Researcher: A tryptophan on a strand of pyridoxine-5'-phosphate oxidase marks our site, a surface rich in aromatic side chains. The binder is a nanobody, and each chain is numbered sequentially.

The target sequence is: MQCPSIGEVNAMCLATCTRDGKPSARMVLLKGFSQSGFRFFTNLESRKGKELDSNPFASVVFYWEPLNRQVRIEGSVEKLPEEESEQYFRSRPKSSQIGAVVSHQSTVIPDREYLRKKNSELEEQYRGVAVPKPPYWGGYILKPDVVEFWQGQTNRLHDRIIFRRLRAGSASTGPMSHKGEGDWVYERLSP

The starting nanobody is: QVQLQESGGGSVQAGGSLKLSCAASGRTSNIFSMGWFRQAPGQDREFVATIFWIGITYYADSVKGRFTISRDNAKNTGYLQMNSLKPEDTAVYYCAASNTLGLLIYDDNDYWGQGTQVTVSS

Folding the sequences together gives this model.
């Protein structure tokens, strides 16, 4: 029924790529979703931030091992408006806001004790006072064009089903393609 | 902490239609997908349909073309329009929801309603 061993249900592997084809990937947390896509927040000056700014396409993978389940999503990426990133930052607990300030990604630090001390200093500094959003912290939205569902199997229905957003003149191209709802078509794929 | 409440079940003659509703309450912001399963007496619960929040839908082969799943995000409510009903569709219909991404084909990590009876007579 439930799977208590899933550590972070919203964790996803975000793959980005330079314009000349050098990929990188790392874990990020899904922070919101709507009909327009998937939101996540990160250091805009990190490698992923620079890659998305120069080459605004990404793939994410969710994997839930105890459920033998994977979901892969491809699409274009846009930076969220500053106002939206500010609003989301304000909605987080103060400890999370301070963590965003402390966590200047890709910055070389001397050791782990430095991080603990810096966090403690900032918690005292901002006691009873609002934490300003760092200019290097902000949000992105991934707009899906491809969604693949994979279910590793405990059943007879070991499935790999891929959905693609419709394109003009190419909505269905084969006998095994199926029209879904709205602008999506799908196919069942072999494992 | 999601509660699901089905409604719209009842009796209908073969060839008829019914529309089921599933109202969600509680922490509905974490629901990626909503779906429907059914269970006839003496049978295992079987998948019927699922809808992802971005509009992706998926149906069991036995209902494809006859049933349509939809959702109204403003009302936190999912719907199952059932047309061309057959006696084989007689079952208790359960609404389900998931806080993980997936097609909601299997009963692994879901919230469930209490069920609503659908009876299709010859």
């Amino acid at each position: 029924m439930q799977c208590p061993s899933i550590g972070e249900v919203n964790a996803m592997c975000l793959a980005t790529c330079t314009r000349d084809g050098k990929p990188s990937a790392r874990m990020v947390l899904l922070k919101g979703f709507s009909q327009s896509g998937f939101r996540f927040f990160t250091n805009l000056e990190s490698r992923k931030g620079k890659e998305l700014d120069s080459n605004p396409f990404a793939s994410v993978v969710f994997y839930w091992e105890p459920l033998n389940r994977q979901v892969r999503i491809e699409g274009s990426v846009e930076k969220l408006p500053e106002e939206e990133s500010e609003q989301y930052f304000r909605s987080r607990p103060k400890s999370s806001q301070i963590g965003a300030v402390v966590s200047h990604q890709s910055t070389v630090i001397p050791d782990r004790e430095y991080l603990r001390k810096k966090n403690s200093e900032l918690e005292e500094q901002y006691r009873g006072v609002a934490v300003p959003k760092p200019p290097y912290w902000g949000g992105y939205i991934l707009k899906p064009d491809v969604v693949e569902f994979w279910q590793g199997q405990t059943n007879r229905l070991h499935d790999r089903i891929i959905f693609r957003r419709l394109r003009a003149g190419s909505a269905s191209t084969g006998p095994m393609s199926h029209k879904g709802e709205g602008d999506w078509v799908y196919e069942r794929l072999s494992p | 902490q999601v509660q699901l409440q089905e409604s719209g079940g009842g009796s209908v003659q073969a060839g008829g239609s019914l529309k089921l509703s599933c109202a969600a309450s509680g922490r509905t912001s974490n629901i990626f997908s909503m779906g429907w399963f059914r269970q006839a007496p003496g049978q295992d619960r079987e998948f019927v349909a699922t809808i992802f929040w971005i509009g992706i839908t998926y149906y069991a082969d036995s209902v494809k073309g006859r049933f349509t799943i939809s959702r109204d995000n403003a009302k936190n409510t999912g719907y199952l329009q059932m047309n061309s009903l057959k006696p084989e569709d007689t079952a208790v219909y359960y609404c389900a929801a998931s806080n993980t991404l997936g097609l909601l084909i299997y009963d692994d990590n879901d919230y469930w309603g209490q069920g609503t009876q659908v009876t299709v007579s010859s």

How do they meet?

Modeller: Every structure and outcome here is a computer prediction, not a measurement. That tryptophan, target Trp64, lies against Thr100 and Leu101 of the binder's CDR3 loop. In CDR2, Trp53 covers target Phe33 and Phe38, while Phe52, Ile54, Ile56 and Tyr58 spread across target Phe149, Phe163, Trp184 and Tyr186. Each step modifies the best design so far, the incumbent.

Researcher: What happens with I54V in CDR2, plus L103Q and D107Y in CDR3?

Modeller: The design ranks worse and is set aside. The shorter Val54 still reaches target Gln35 but loses Pro144 and Trp184. Binder Leu103 rests on target Phe149 and Ile161, whereas polar Gln103 finds no lasting partner, and position 107 has none before or after. Lost hydrophobic packing is the likely cause, though no single replacement can be blamed.

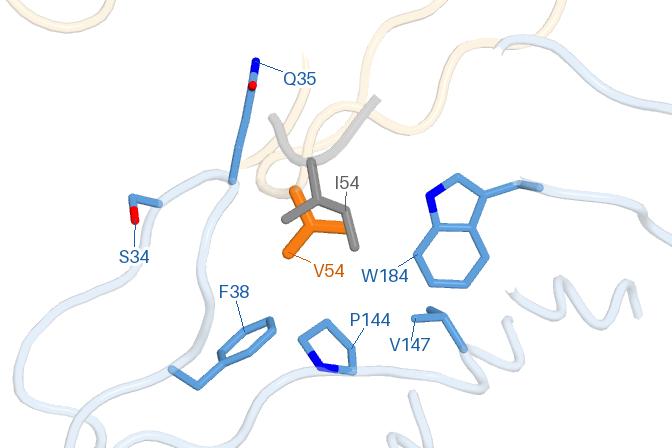
I54V near target Gln35, Pro144 and Trp184, with the old side chain gray, the new one orange and target residues blue. Each close-up shows one of several predicted models, with close polar atoms joined by dashes; some don't hold up in repeat predictions, and the text doesn't count them.

Researcher: And L101P, in CDR3?

Modeller: It ranks better and becomes the incumbent. Leucine touches target Phe38, Phe62, Trp64 and Val71. Proline keeps only Phe62 and Trp64, and binder Thr100 loses its hydrogen bond to target Arg69. The contacts don't explain the gain, but proline restricts the backbone and may hold the loop in a suitable shape.

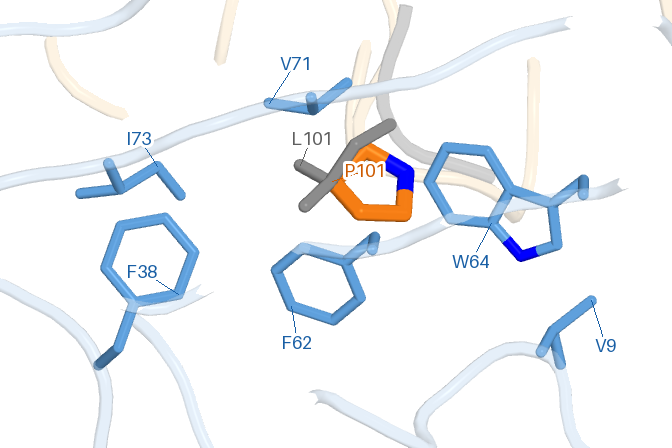
L101P among target Phe38, Phe62, Trp64 and Val71.

Researcher: What about G102S, next door?

Modeller: The ranking is essentially unchanged, so the incumbent stays. Glycine grazes target Val71 and Phe149. Serine's small side chain also brushes Trp64 and Arg69, without settling firmly against any of them.

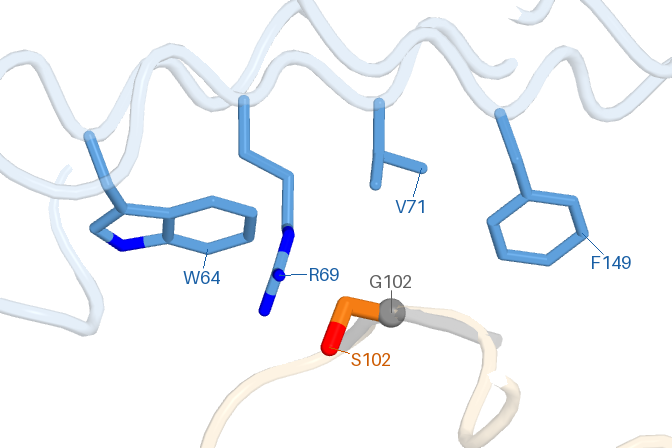
G102S beside target Trp64, Arg69, Val71 and Phe149.

Researcher: How does T100A fare, on the proline's other side?

Modeller: It is predicted to be tolerated, but isn't adopted. Alanine leans on target Trp64 as threonine does, and binder Pro101 picks up target Val71. Threonine's hydroxyl appears dispensable here.

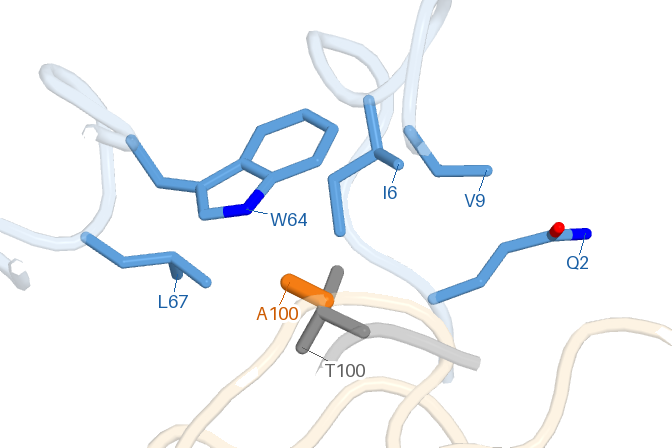
T100A with target Val9, Trp64 and Leu67.

Researcher: Further along CDR3, what does D107L do?

Modeller: It ranks level with the incumbent, which stands. Neither aspartate nor leucine engages the target consistently, which may be why removing the charge matters so little. Elsewhere, binder Asp110 gains a backbone hydrogen bond with target Met1.

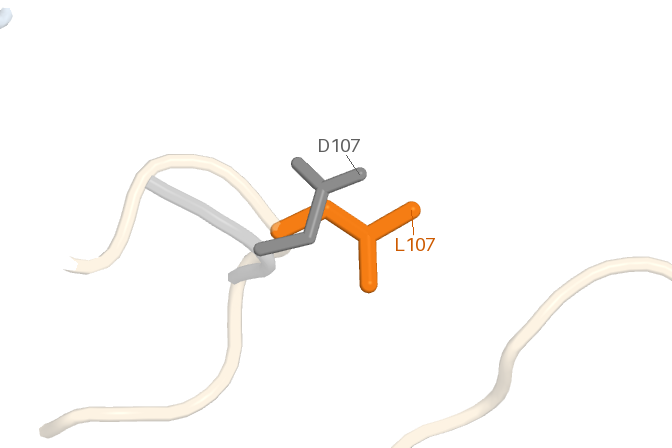
D107L, with no target residue near enough to draw.

Researcher: And G55N, in CDR2?

Modeller: There is no real change, and glycine stays. It skims target Glu181, whereas asparagine hydrogen-bonds to target Gln35. Binder Tyr111 also gains a bond to target Gln2. Such polar contacts may earn little because they replace bonds to water.

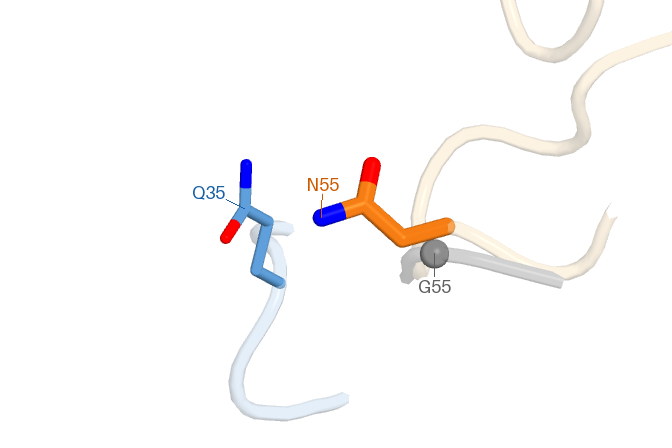
G55N next to target Gln35.

Researcher: Suppose F32Y in CDR1 comes with S98D and Y106F in CDR3?

Modeller: That step is predicted to be damaging and is dropped. Tyr32 retains the packing against target Leu30 and Phe33 and adds a hydrogen bond to Asn10. Asp98 forms a salt bridge with target Arg69, where serine has no partner, and other CDR3 hydrogen bonds appear. However, Phe106 keeps only target Gln151, losing tyrosine's bonds to Gln153 and Asp159 and its packing on the latter. That loss, or the cost of burying new polar groups, might outweigh the gains.

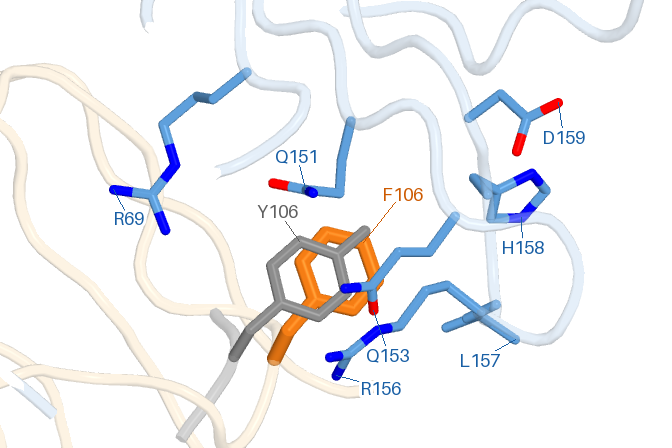
Y106F near target Gln151, Gln153 and Asp159.

Researcher: What comes of I56A, in CDR2?

Modeller: It ranks about the same and isn't carried forward. Alanine still meets target Phe163 and Trp184 but falls short of Val147. Its neighbours adjust: binder Ile54 leaves target Gln35 and Pro144, Trp53 trades packing on target Ser34 for Ile73, and Phe52 gains target Phe163. This rearrangement may offset the smaller side chain.

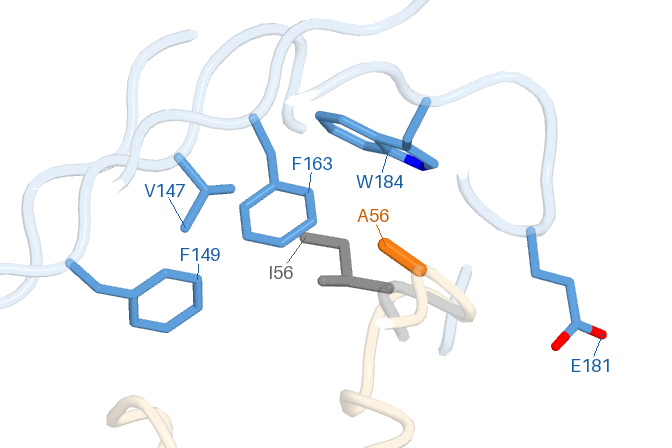
I56A with target Val147, Phe163 and Trp184.

Researcher: And D110G, late in CDR3?

Modeller: The replacement is predicted to be tolerated, without displacing the incumbent. Aspartate rests against target Gln2, while glycine only brushes Met1 and Gln2, and binder Asn109 gains target Leu67. The acidic side chain seems unnecessary.

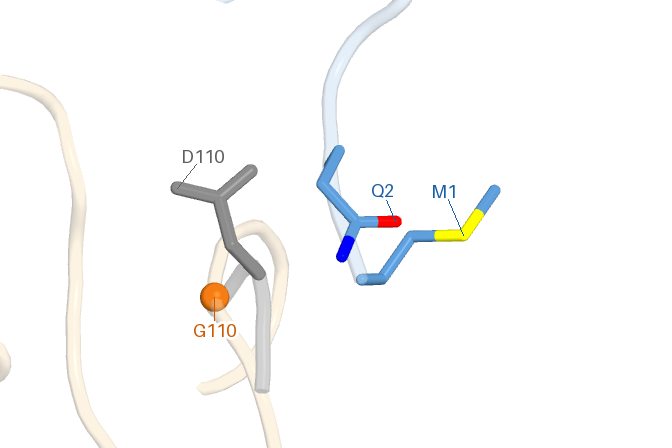
D110G beside target Met1 and Gln2.

Researcher: What about F32L in CDR1, with N99F and N109T in CDR3?

Modeller: Together they make no clear difference, and none is kept. Leu32 holds target Phe33 but gives up Leu30, and binder Ile54 loses target Gln35. Positions 99 and 109 make only glancing contact before and after. A smaller hydrophobic residue apparently suffices at 32, at least in this combination.

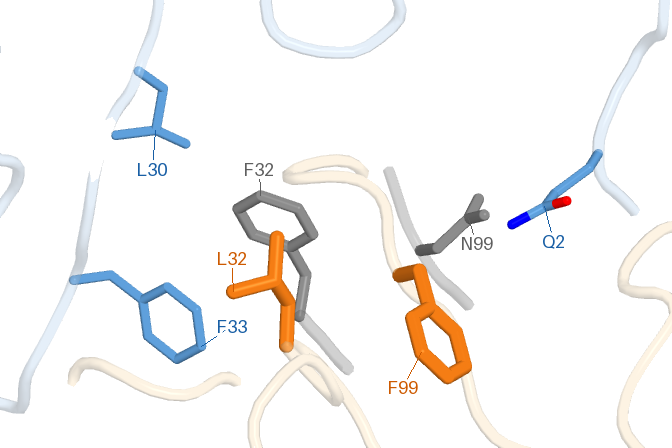
F32L and N99F with target Gln2, Leu30 and Phe33.

Researcher: How do T100I, G102S and D110A do together in CDR3?

Modeller: They are predicted to be advantageous, and all three join Pro101 in the incumbent. Ile100 keeps target Trp64 and adds Val9, a nonpolar pair suited to its larger hydrocarbon side chain. Ser102 now sits against Trp64 too. Ala110 exchanges aspartate's contact with target Gln2 for a backbone hydrogen bond with Met1, and binder Asn109 gains target Leu67. Closer packing around Trp64 is a plausible reason, but G102S alone is neutral and the other replacements aren't isolated, so the credit belongs to the set.

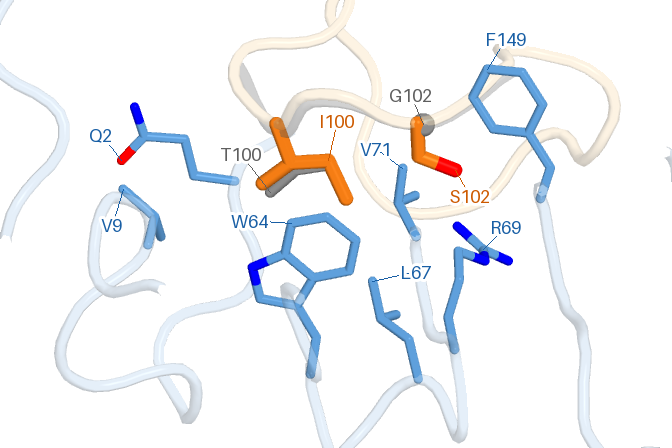
T100I and G102S around target Val9, Trp64 and Val71.

Researcher: From that incumbent, what does W53Y do in CDR2?

Modeller: The ranking holds steady, and tryptophan stays. Tyrosine still covers target Phe33 and Ser34 and adds Gln35, but loses Phe38 and the hydrogen bond to Ser34's backbone. Binder Phe52 takes over the contact with Phe38, perhaps compensating for the smaller ring.

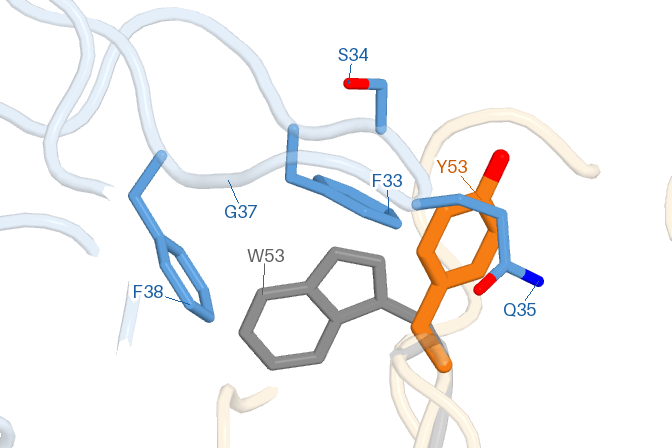
W53Y against target Phe33, Ser34, Gln35 and Phe38.

Researcher: And N99S, in CDR3?

Modeller: It comes out roughly even and isn't retained. Asparagine only grazes target Gln2, and serine has no persistent contact, so there seems little to lose. Binder Tyr106 gains a hydrogen bond to target Gln153 without evident benefit.

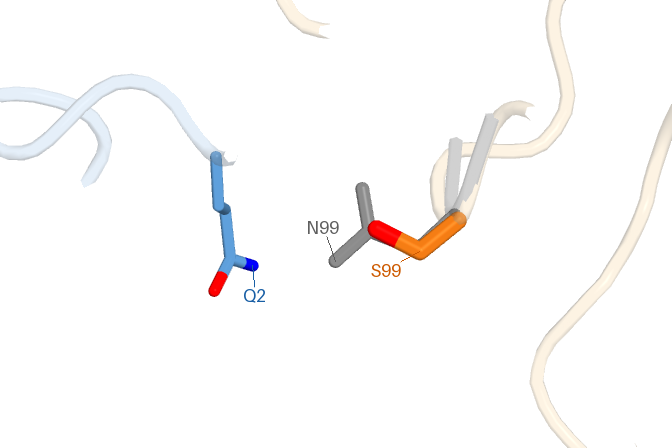
N99S near target Gln2.

Researcher: What happens with D108L, in the same loop?

Modeller: It is predicted to be tolerated, though the incumbent remains. Aspartate's salt bridge with target Arg69 gives way to leucine lying against Leu67, and binder Ile54 loses target Gln35. A hydrophobic contact may be standing in for the charge pair.

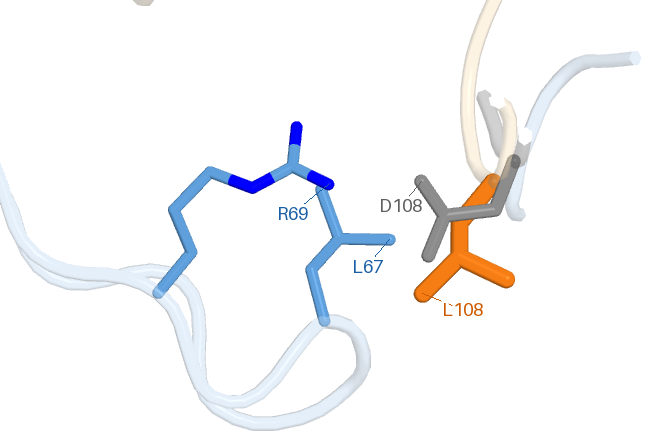
D108L with target Leu67 and Arg69.

Researcher: How about F52V and W53E in CDR2, with L103R in CDR3?

Modeller: The design ranks far worse and is discarded. In the incumbent, Phe52 meets target Phe149, Trp53 covers target Phe33, Ser34 and Phe38, and Leu103 lies on target Phe149 and Phe163. The variant can't be placed reliably on the target, so its contacts are unknown. Shrinking one side chain and charging two others probably suits this greasy surface poorly, though their effects can't be separated.

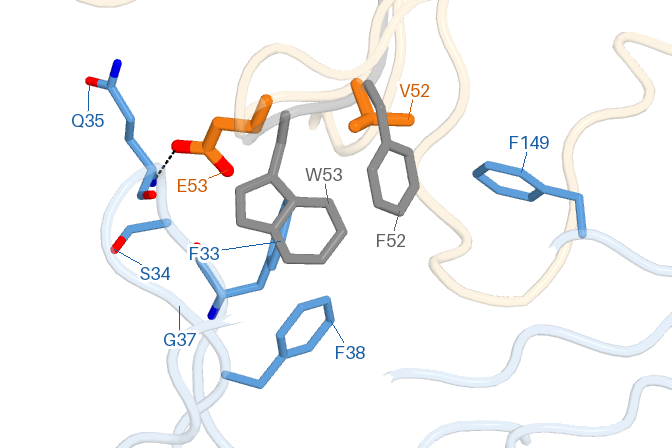
W53E and F52V with target Phe33, Phe38 and Phe149.

Researcher: And N30S, W53Y and A110G, one in each loop?

Modeller: They rank alongside the incumbent, which is kept. Ser30, like asparagine, just skims target Phe33. Tyr53 holds target Phe33 and Ser34 without the backbone hydrogen bond, and binder Phe52 again picks up target Phe38. Gly110 loses the backbone bond with target Met1. Neither bond looks essential.

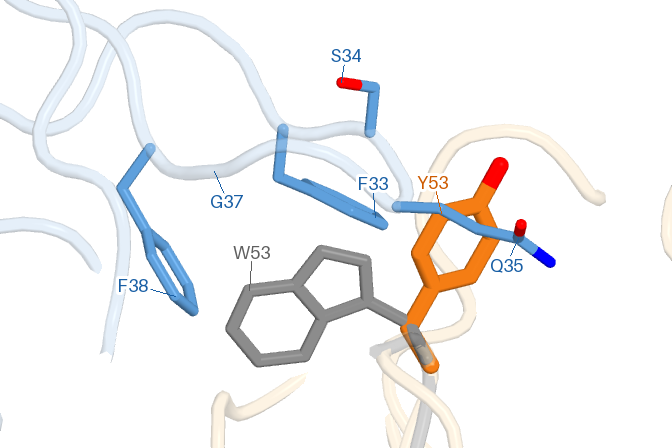
W53Y beside target Phe33, Ser34 and Phe38.

Researcher: What of N30W and F32K in CDR1, with D108Y in CDR3?

Modeller: This step is predicted to be severely damaging and is rejected. Trp30 turns a faint touch into packing against target Asn10, Lys31 and Phe33. Lys32 keeps target Phe33 and hydrogen-bonds to Asn10, but loses Leu30. Tyr108 gives up the salt bridge with target Arg69 and scarcely reaches Met1, while binder Ser102 comes away from target Trp64. A charge beside Phe33 could be costly, as could losing the salt bridge without the substitute packing that Leu108 offers.

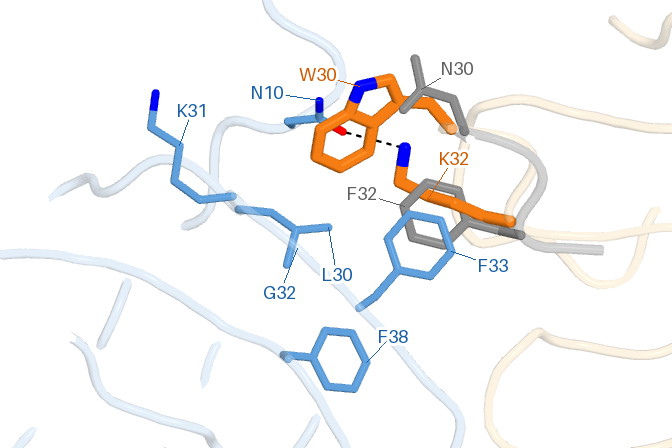
F32K and N30W near target Asn10, Leu30, Lys31 and Phe33.

Researcher: Which design is best overall?

Modeller: The one carrying T100I, L101P, G102S and D110A. It ranks better than the start, and its interface is predicted with moderate confidence.

Its sequence is: QVQLQESGGGSVQAGGSLKLSCAASGRTSNIFSMGWFRQAPGQDREFVATIFWIGITYYADSVKGRFTISRDNAKNTGYLQMNSLKPEDTAVYYCAASNIPSLLIYDDNAYWGQGTQVTVSS

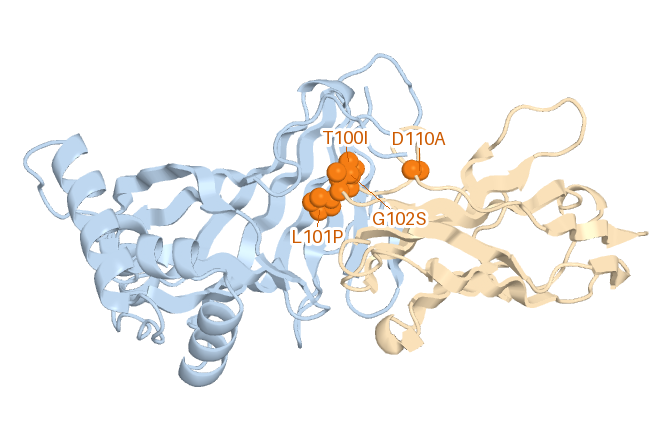
The whole final complex, with the target pale blue, the binder pale orange and side chains that differ from the start as orange spheres.

Researcher: So what does this target want from a binder?

Modeller: The predictions favor hydrophobic cover over its aromatic strands. Around target Trp64, they prefer proline to leucine at binder position 101, the only replacement that helps alone. Ile100 and Ser102 are favored as a set with Ala110.

On the target's Phe33 side, they favor an aromatic ring at binder position 53, either tryptophan or tyrosine, and a nonpolar residue at 32. Binder Phe52, Ile54, Tyr58 and Leu103 cover the stretch holding target Phe149, Phe163 and Trp184, while position 56 can shrink to alanine. Position 108 accepts aspartate facing target Arg69 or leucine facing Leu67, and binder positions 55, 99 and 107 look permissive.

The predictions argue against putting charged or strongly polar side chains at binder positions 32, 53 and 103, or trimming 52 and 54, although that evidence comes from combined replacements. They also give little reason to chase extra hydrogen bonds, which repeatedly appear without improving the ranking.